# Reading a minibinder's interface with a bacterial AAA+ ATPase domain

The target, a bacterial AAA+ ATPase domain-containing protein: MKNLNILITGSPGTGKTTLVRSLCHSLKDFNPAGFYTQEIREKGKRLGFELVSLDGPGMILAHTDLPGDFQVGRYGVDVSGFDRFLKRLRLDNTQTGLIVIDEIGKMECFSDNFAALVYTALDSPIPVLATVAAKGGGLITAVKKRPDVEVVELTLHNRNELAPELERRIRNFLS

The starting design, a 71-residue minibinder: MEEIDVEKMTISQLVAFLRAGKELTGKDVAARYYPPDRYSDNYLKDAIIEYDGKEITLQEFVNKILELEKQ

The two are predicted to dock like this:
């Protein structure tokens, strides 16, 4: 195996971020680097999305009240802030054993720097664990079509079995 | 003048200040902060605001926006 690139798909609400975070925890000794997505909710209402770096810092990726030229649905997207967030990630640290990207989605795809980061990660020898939007063009479609990418669908039926299987595969690759 | 307590700021209030900052200055502003693993009060109070290529505290940013609104 030359590289290991696992992209997780699934309908909203199936637990893709939960799966990714669980794997980051169980694979902590391989120094995962990257980010995951959390919803911004106030009084039960979803108002946006924030990103959390695996080394701690977060940013507001999207919010109903954000201004700007970039929107997905009712959410304004802070592309320039996202670019600064990506710069701080330092995914090419020599100690990094796993790259984590949650999510390769419509909001993130406004950034050309993100597209470049994704291709660099997928081309690297470091294993990639990512989530990818079920629908979308451009980068979303392109990464799913790569011959060195495995797309895995998370369902309510396999969610308890998929985490230990993916952990085993990543550990075997890294050994 | 109204006192703004950054110790109790919500994300929506933060977004309102970020929006006001962009509208009043024409510059991009963003926040960097440390979300908790579980619910926690006050996690935004230590946010750093990235403004005009510089980093300032949330309190400094709020004070700056309130000052600009008086002009």
């Amino acid at each position: 195996m030359k590289n290991l690139n696992i992209l997780i798909t699934g309908s909203p609400g199936t637990g893709k971020t939960t799966l990714v975070r669980s794997l980051c925890h169980s694979l902590k000794d391989f120094n995962p680097a990257g980010f995951y997505t959390q919803e911004i909710r106030e009084k039960g209402k979803r108002l946006g999305f924030e990103l959390v770096s695996l080394d701690g810092p977060g940013m507001i990726l999207a919010h109903t009240d954000l201004p700007g030229d970039f929107q997905v649905g009712r959410y304004g997207v802070d592309v320039s802030g996202f670019d600064r967030f990506l710069k701080r990630l330092r995914l090419d640290n020599t100690q990094t054993g796993l790259i984590v990207i949650d999510e390769i989605g419509k909001m993130e795809c406004f950034s050309d720097n993100f597209a470049a980061l994704v291709y660099t990660a997928l081309d690297s020898p470091i294993p990639v664990l990512a989530t990818v939007a079920a629908k979308g063009g451009g980068l979303i479609t392109a990464v799913k079509k790569r011959p060195d990418v495995e797309v895995v669908e998370l369902t309510l039926h396999n969610r308890n079995e998929l985490a230990p299987e993916l952990e085993r595969r990543i550990r075997n690759f890294l050994s | 003048m109204e006192e703004i307590d950054v110790e109790k700021m919500t994300i929506s209030q933060l977004v309102a200040f970020l929006r006001a900052g962009k509208e009043l200055t024409g510059k991009d502003v963003a926040a960097r902060y440390y979300p908790p693993d579980r619910y926690s009060d006050n996690y935004l109070k230590d946010a750093i605001i990235e403004y005009d290529g510089k980093e300032i505290t949330l309190q400094e940013f709020v004070n700056k926006i309130l000052e600009l609104e008086k002009q």

The site centred on target strands carrying I40, E42, E50, V52 and the stretch from G56 to H63. A loop with D65, L66 and P67 flanked it, as did a helix bearing S80, R84 and R88. The binder met this surface with its first helix, its first strand and adjoining loops, and a glutamate on its second strand, also numbered E50.

All structures and binding effects here were computed, not measured. Each variant was made from the best design so far, the current lead, and compared with it.

## The first helix and the edges of the site

Together, I11L and L18I were predicted to strengthen binding greatly, and the variant became the current lead. In the binder's first helix, L11 lay against target I40 and I60, as isoleucine had, while I18 added a glancing touch on target L66. Binder K22 also reached target P67, though other contacts slipped away. These small shifts hardly explained so large a gain, and neither mutation could be credited alone.

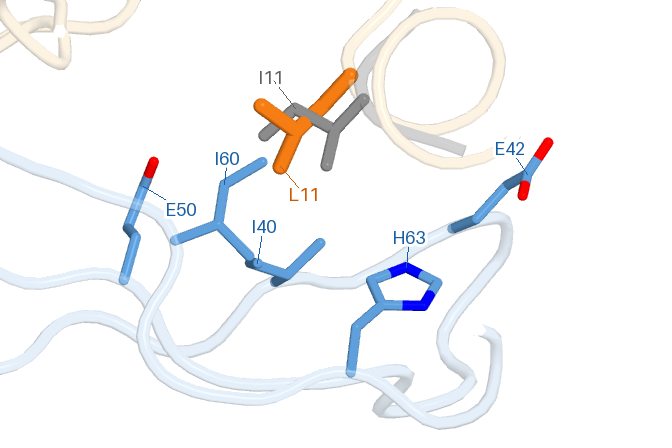
I11L beside target I40 and I60, with the old side chain gray, the new one orange and target residues blue. Dashes in these pictures mark polar contacts in a single prediction; the text goes by what most predictions agree on, which may be fewer bonds.

With Y34F and E50D, predicted binding was essentially unchanged, so the lead stayed. In the binder's loop, F34 covered target G56 and P57 just as tyrosine had, suggesting the hydroxyl was dispensable. The shorter D50 kept the salt bridge to target R84 but no longer reached R88.

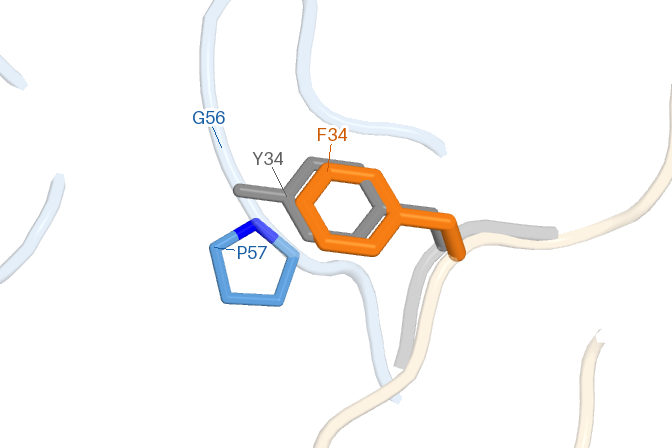
Y34F next to target G56 and P57.

V15S with I18N was predicted to diminish binding severely, and no reliable bound arrangement emerged. Binder V15 had nestled against target H63, D65 and L66, with I18 at the fringe. Making both helix positions polar probably spoiled a hydrophobic face suited to the target's I60 and L66.

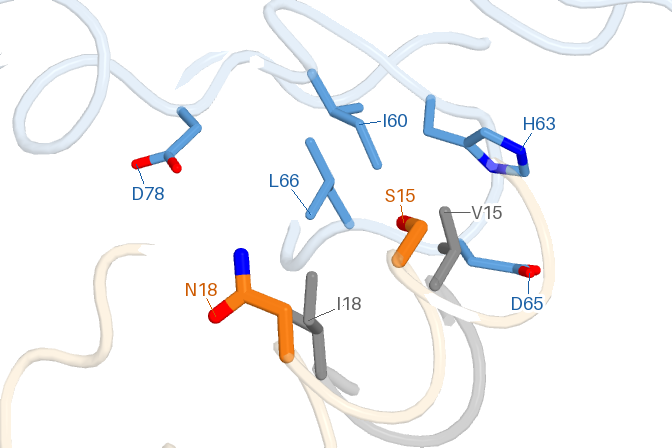
V15S and I18N near target I60, H63, D65 and L66.

Predicted binding was much weaker with D28S and Y34R. In the lead, binder loop residue D28 hydrogen-bonded to target S80 and paired with R84, whereas serine made no lasting contact. Binder R34 still met target G56 but lost the ring's contact with P57. Either loss could have been responsible.

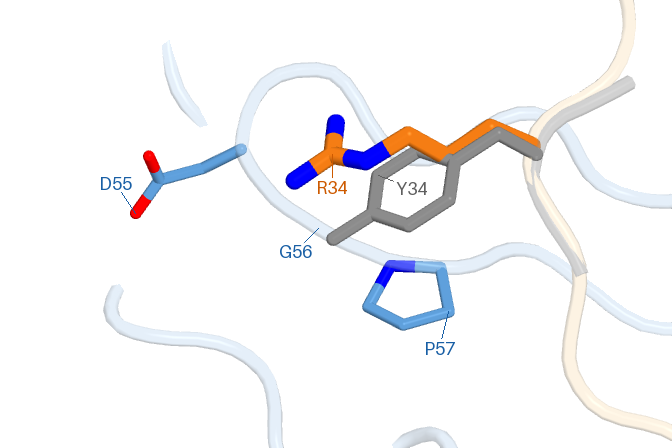
Y34R beside target D55, G56 and P57.

On its own, the binder's E50A mutation was predicted to weaken binding sharply. The glutamate had formed salt bridges with target R84 and R88, and alanine merely grazed R84. That basic patch appeared to need an acidic partner.

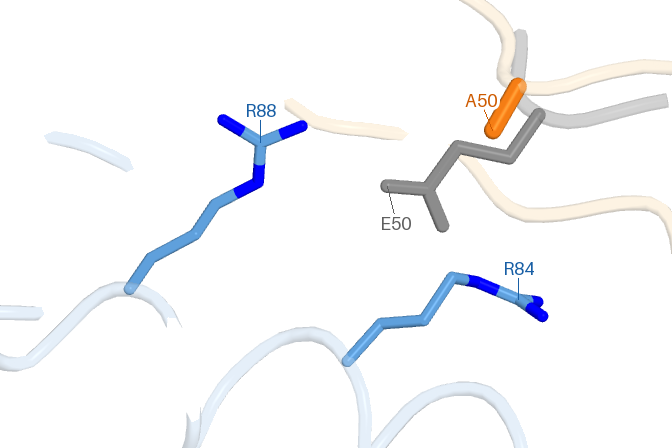
Binder E50A opposite target R84 and R88.

## The target's strands and their flanks

L11Y was predicted to boost binding, and this variant took over as the current lead. Tyrosine retained the contacts with target I40 and I60, extended onto target E50 and hydrogen-bonded to it. The backbones of binder Y11 and S12 also gained hydrogen bonds to target E42. The broad ring plausibly covered the strands better and helped seat the helix.

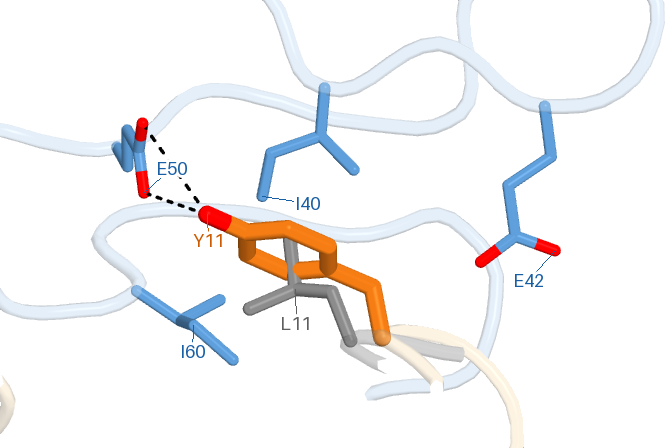
L11Y among target I40, E42, E50 and I60.

D28Q was predicted to diminish binding. Glutamine preserved the hydrogen bond to target S80 but gave up the salt bridge to R84. The aspartate's charge therefore seemed worth having, even with the target's acidic D78 nearby.

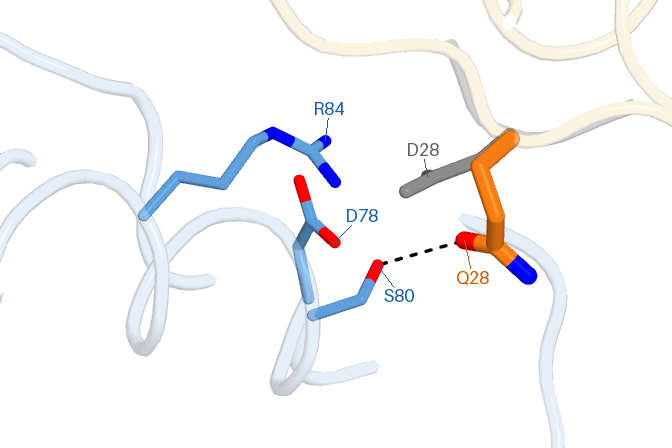
D28Q near target D78, S80 and R84.

Combining I18L and P35L made predicted binding far weaker. Restoring leucine at binder position 18 removed a faint contact with target L66. In the binder's loop, proline had rested on target V52 and G58, while leucine shifted toward target E50 and V52. Losing proline's rigidity may have unsettled the loop, but the two effects could not be separated.

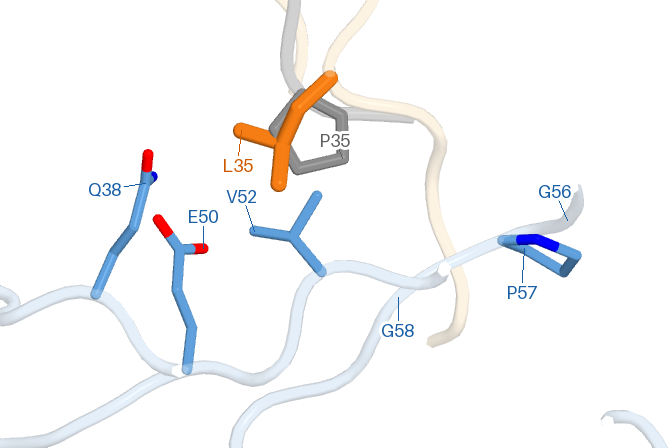
P35L beside target E50, V52 and G58.

For V15Q with E50Q, predicted binding was drastically weaker, and the binder could not be placed with confidence. One mutation put a longer, polar side chain where valine had fitted against target I60, H63, D65 and L66. The other neutralized the partner of target R84 and R88. Both were plausible culprits.

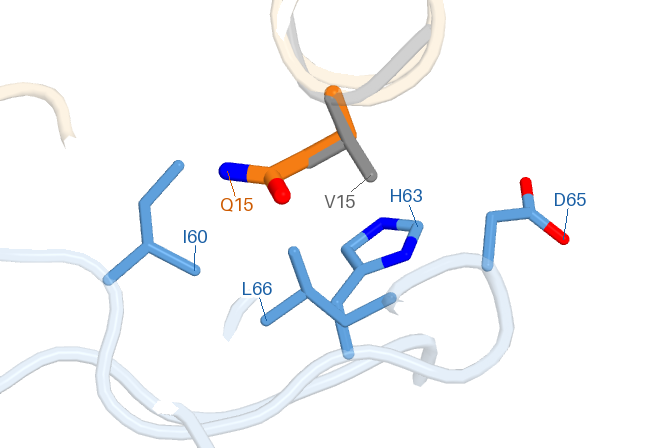
V15Q, laid onto the earlier design's pose, near target I60, H63, D65 and L66.

The pair L14A and R19G was predicted to weaken binding. Both shortened side chains on the binder's first helix. Alanine lost leucine's hold on target I60, and glycine only brushed the loop where arginine had leaned on P67 and hydrogen-bonded to the D65 backbone. A new salt bridge between binder K22 and target D78 apparently did not compensate.

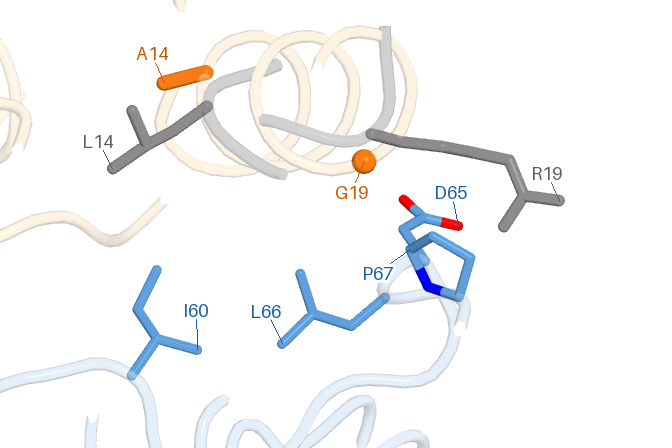
R19G and L14A opposite target I60, D65, L66 and P67.

## The binder's first strand and the neighbouring helix tip

Y11W with Y33K was predicted to diminish binding greatly, leaving no trustworthy model of the complex. Both binder tyrosines had lain against target I60 and hydrogen-bonded to target E50, and Y33 had also covered G58 and M59. Tryptophan may have been too bulky, or lysine a poor substitute for a flat ring.

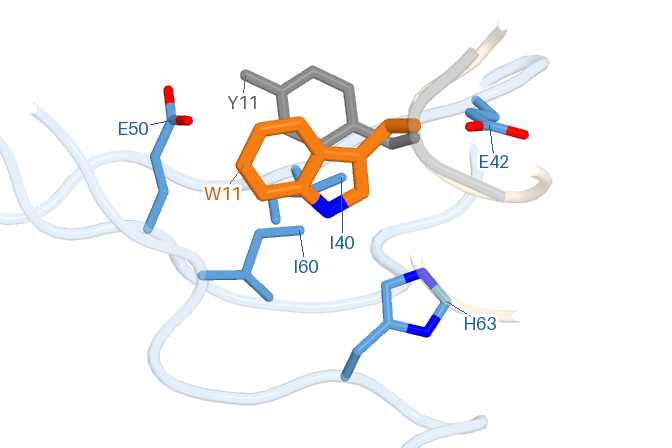
Y11W, laid onto the earlier design's pose, among target I40, E42, E50 and I60.

Predicted binding was also much weaker for R32E with P35S. Binder R32 had lain along target P57 and R88 despite sharing the latter's charge. Glutamate kept those contacts and gained a salt bridge to R88, but binder E50 lost its own bridge to that arginine. Meanwhile, binder S35 let go of target V52 and G58. An attractive new charge pair did not ensure a better interface overall.

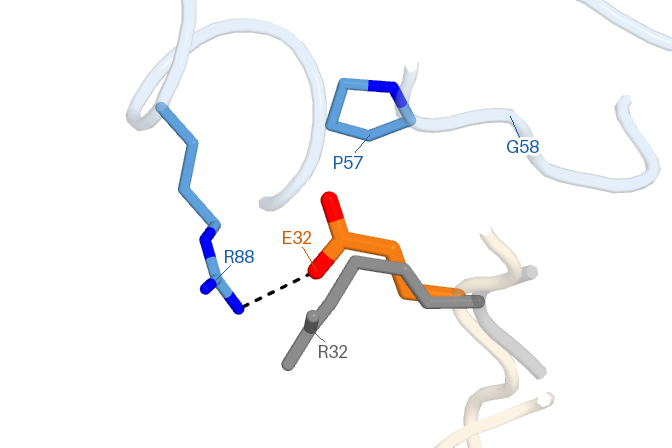
R32E beside target P57, G58 and R88.

Y11I, a return to the starting residue, was predicted to weaken binding. Isoleucine still touched target I40 and I60, but the contacts with target E50 and the backbone hydrogen bond to E42 disappeared. This again pointed to an advantage for tyrosine over aliphatic side chains.

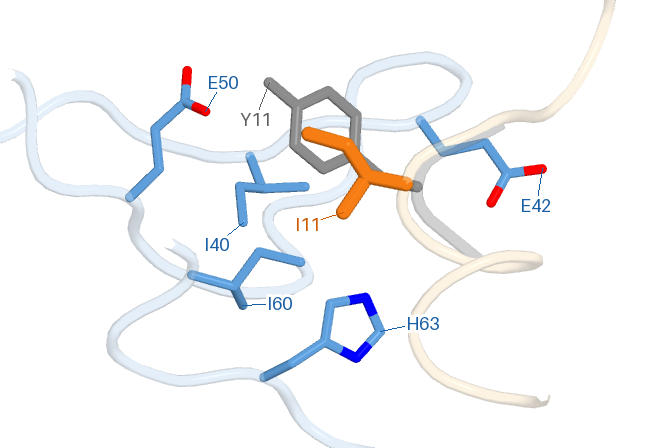
Y11I near target I40, E42, E50 and I60.

R32S alone was predicted to diminish binding markedly. Serine stayed beside target P57 but fell short of R88, and binder P35 lost contact with target G58. The arginine's long side chain probably contributed enough packing to outweigh any repulsion.

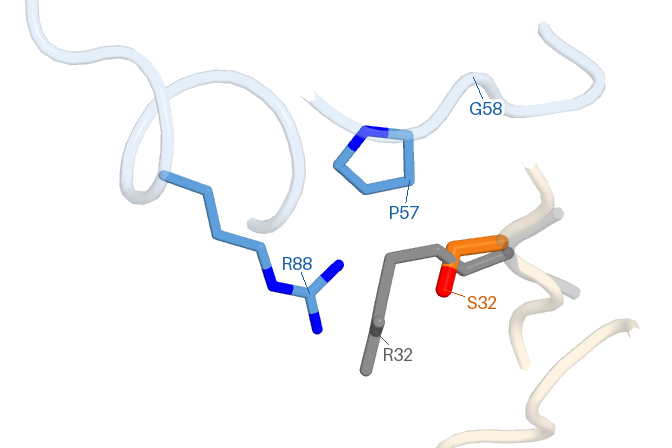
R32S facing target P57, G58 and R88.

Y11F left predicted binding about level, and the lead kept its tyrosine. Phenylalanine held the contacts with target I40 and I60 and the backbone hydrogen bond to E42. It no longer engaged target E50, which gained a hydrogen bond from binder Y43 instead. The ring, more than the hydroxyl, seemed to be what counted.

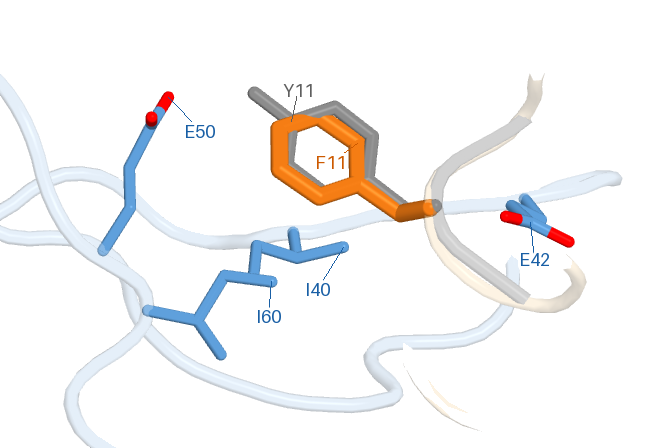
Y11F among target I40, E42, E50 and I60.

## Around the target's arginines and G58

With R32M, predicted binding was weaker, though less so than with serine. Methionine kept the contact with target P57 and settled against R84 and F85 instead of R88. A long nonpolar side chain seemed to replace only part of what arginine offered.

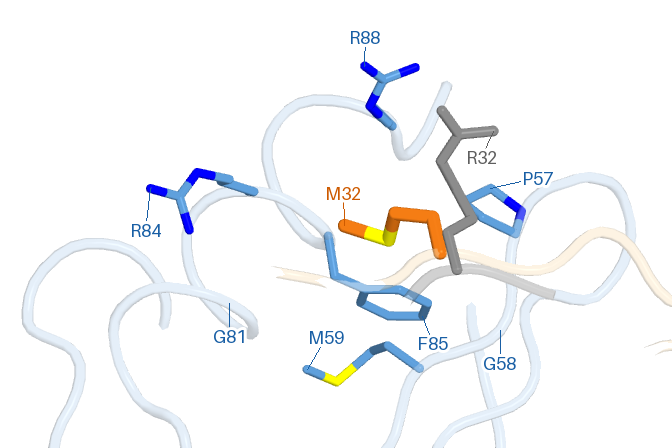
R32M near target P57, R84, F85 and R88.

The binder's E50P mutation was predicted to weaken binding substantially. The salt bridges to target R84 and R88 vanished, and binder Y33 lost some of its grip on target G58 and M59. Proline may also have distorted the second strand, although the alanine variant suggested that losing the acidic side chain was enough.

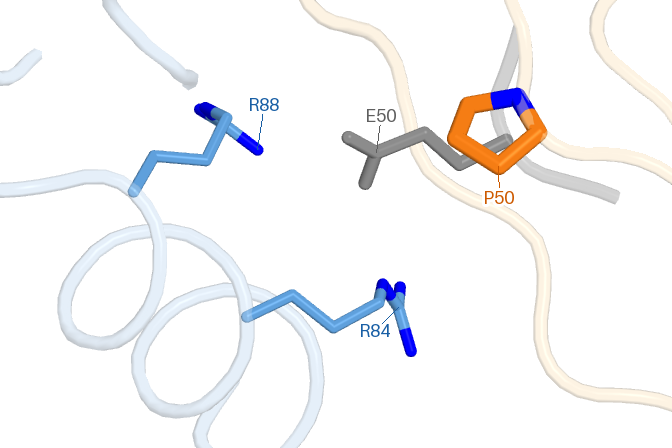
Binder E50P opposite target R84 and R88.

Y33S made predicted binding much weaker. The backbone hydrogen bond to target G58 survived, but the packing across target E50, G58, M59 and I60 was lost, along with the hydrogen bonds to E50 and the M59 backbone. Main-chain pairing apparently could not stand in for the tyrosine side chain.

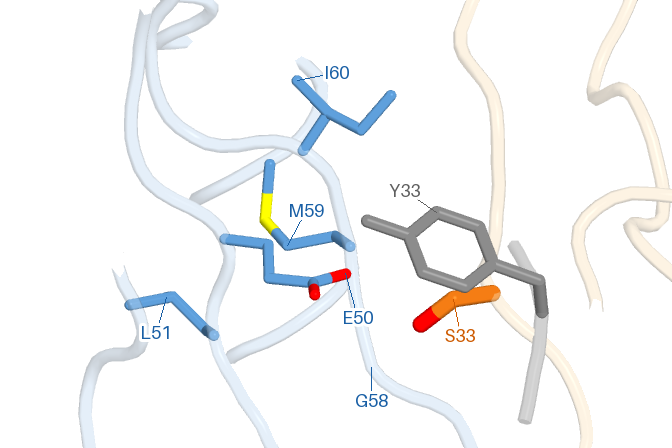
Y33S beside target E50, G58, M59 and I60.

## What this target wants from a binder

The best design overall was the lead established by L11Y, differing from the start by I11Y and L18I. Its interface was modelled confidently, and its predicted binding was far stronger than the starting design's.

Its sequence: MEEIDVEKMTYSQLVAFIRAGKELTGKDVAARYYPPDRYSDNYLKDAIIEYDGKEITLQEFVNKILELEKQ

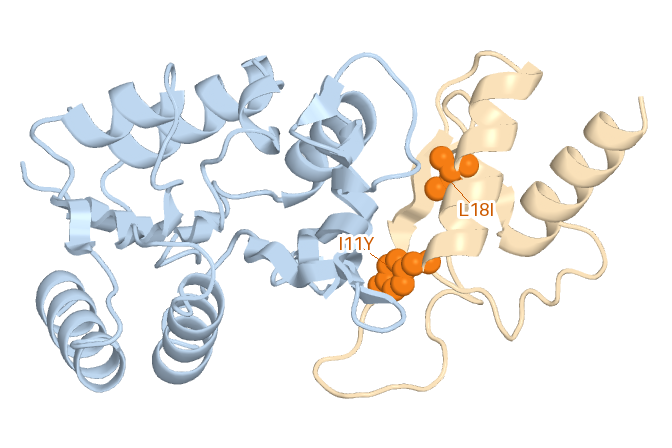
The whole final complex, with the target pale blue, the binder pale orange and side chains that differ from the start as orange spheres.

The predictions favored aromatic cover for the target's strands: tyrosine or phenylalanine at binder position 11 over target I40 and I60, and tyrosine at 33 along target G58 to I60. They also favored acids facing the target's basic helix, with binder D28 near S80 and R84, and binder E50 against R84 and R88. Aspartate at 50 was tolerated in the company of F34. At binder position 32, arginine did best despite the neighbouring positive charge.

On less direct evidence, from paired mutations, the predictions favored keeping the binder's hydrophobic L14, V15 and I18, its R19 against the target's D65 to P67 loop, a ring at 34 and proline at 35. They argued against making the helix's hydrophobic face polar, neutralizing the acids, shortening the side chains at 32 or 33, and trading established packing for a promising charge pair.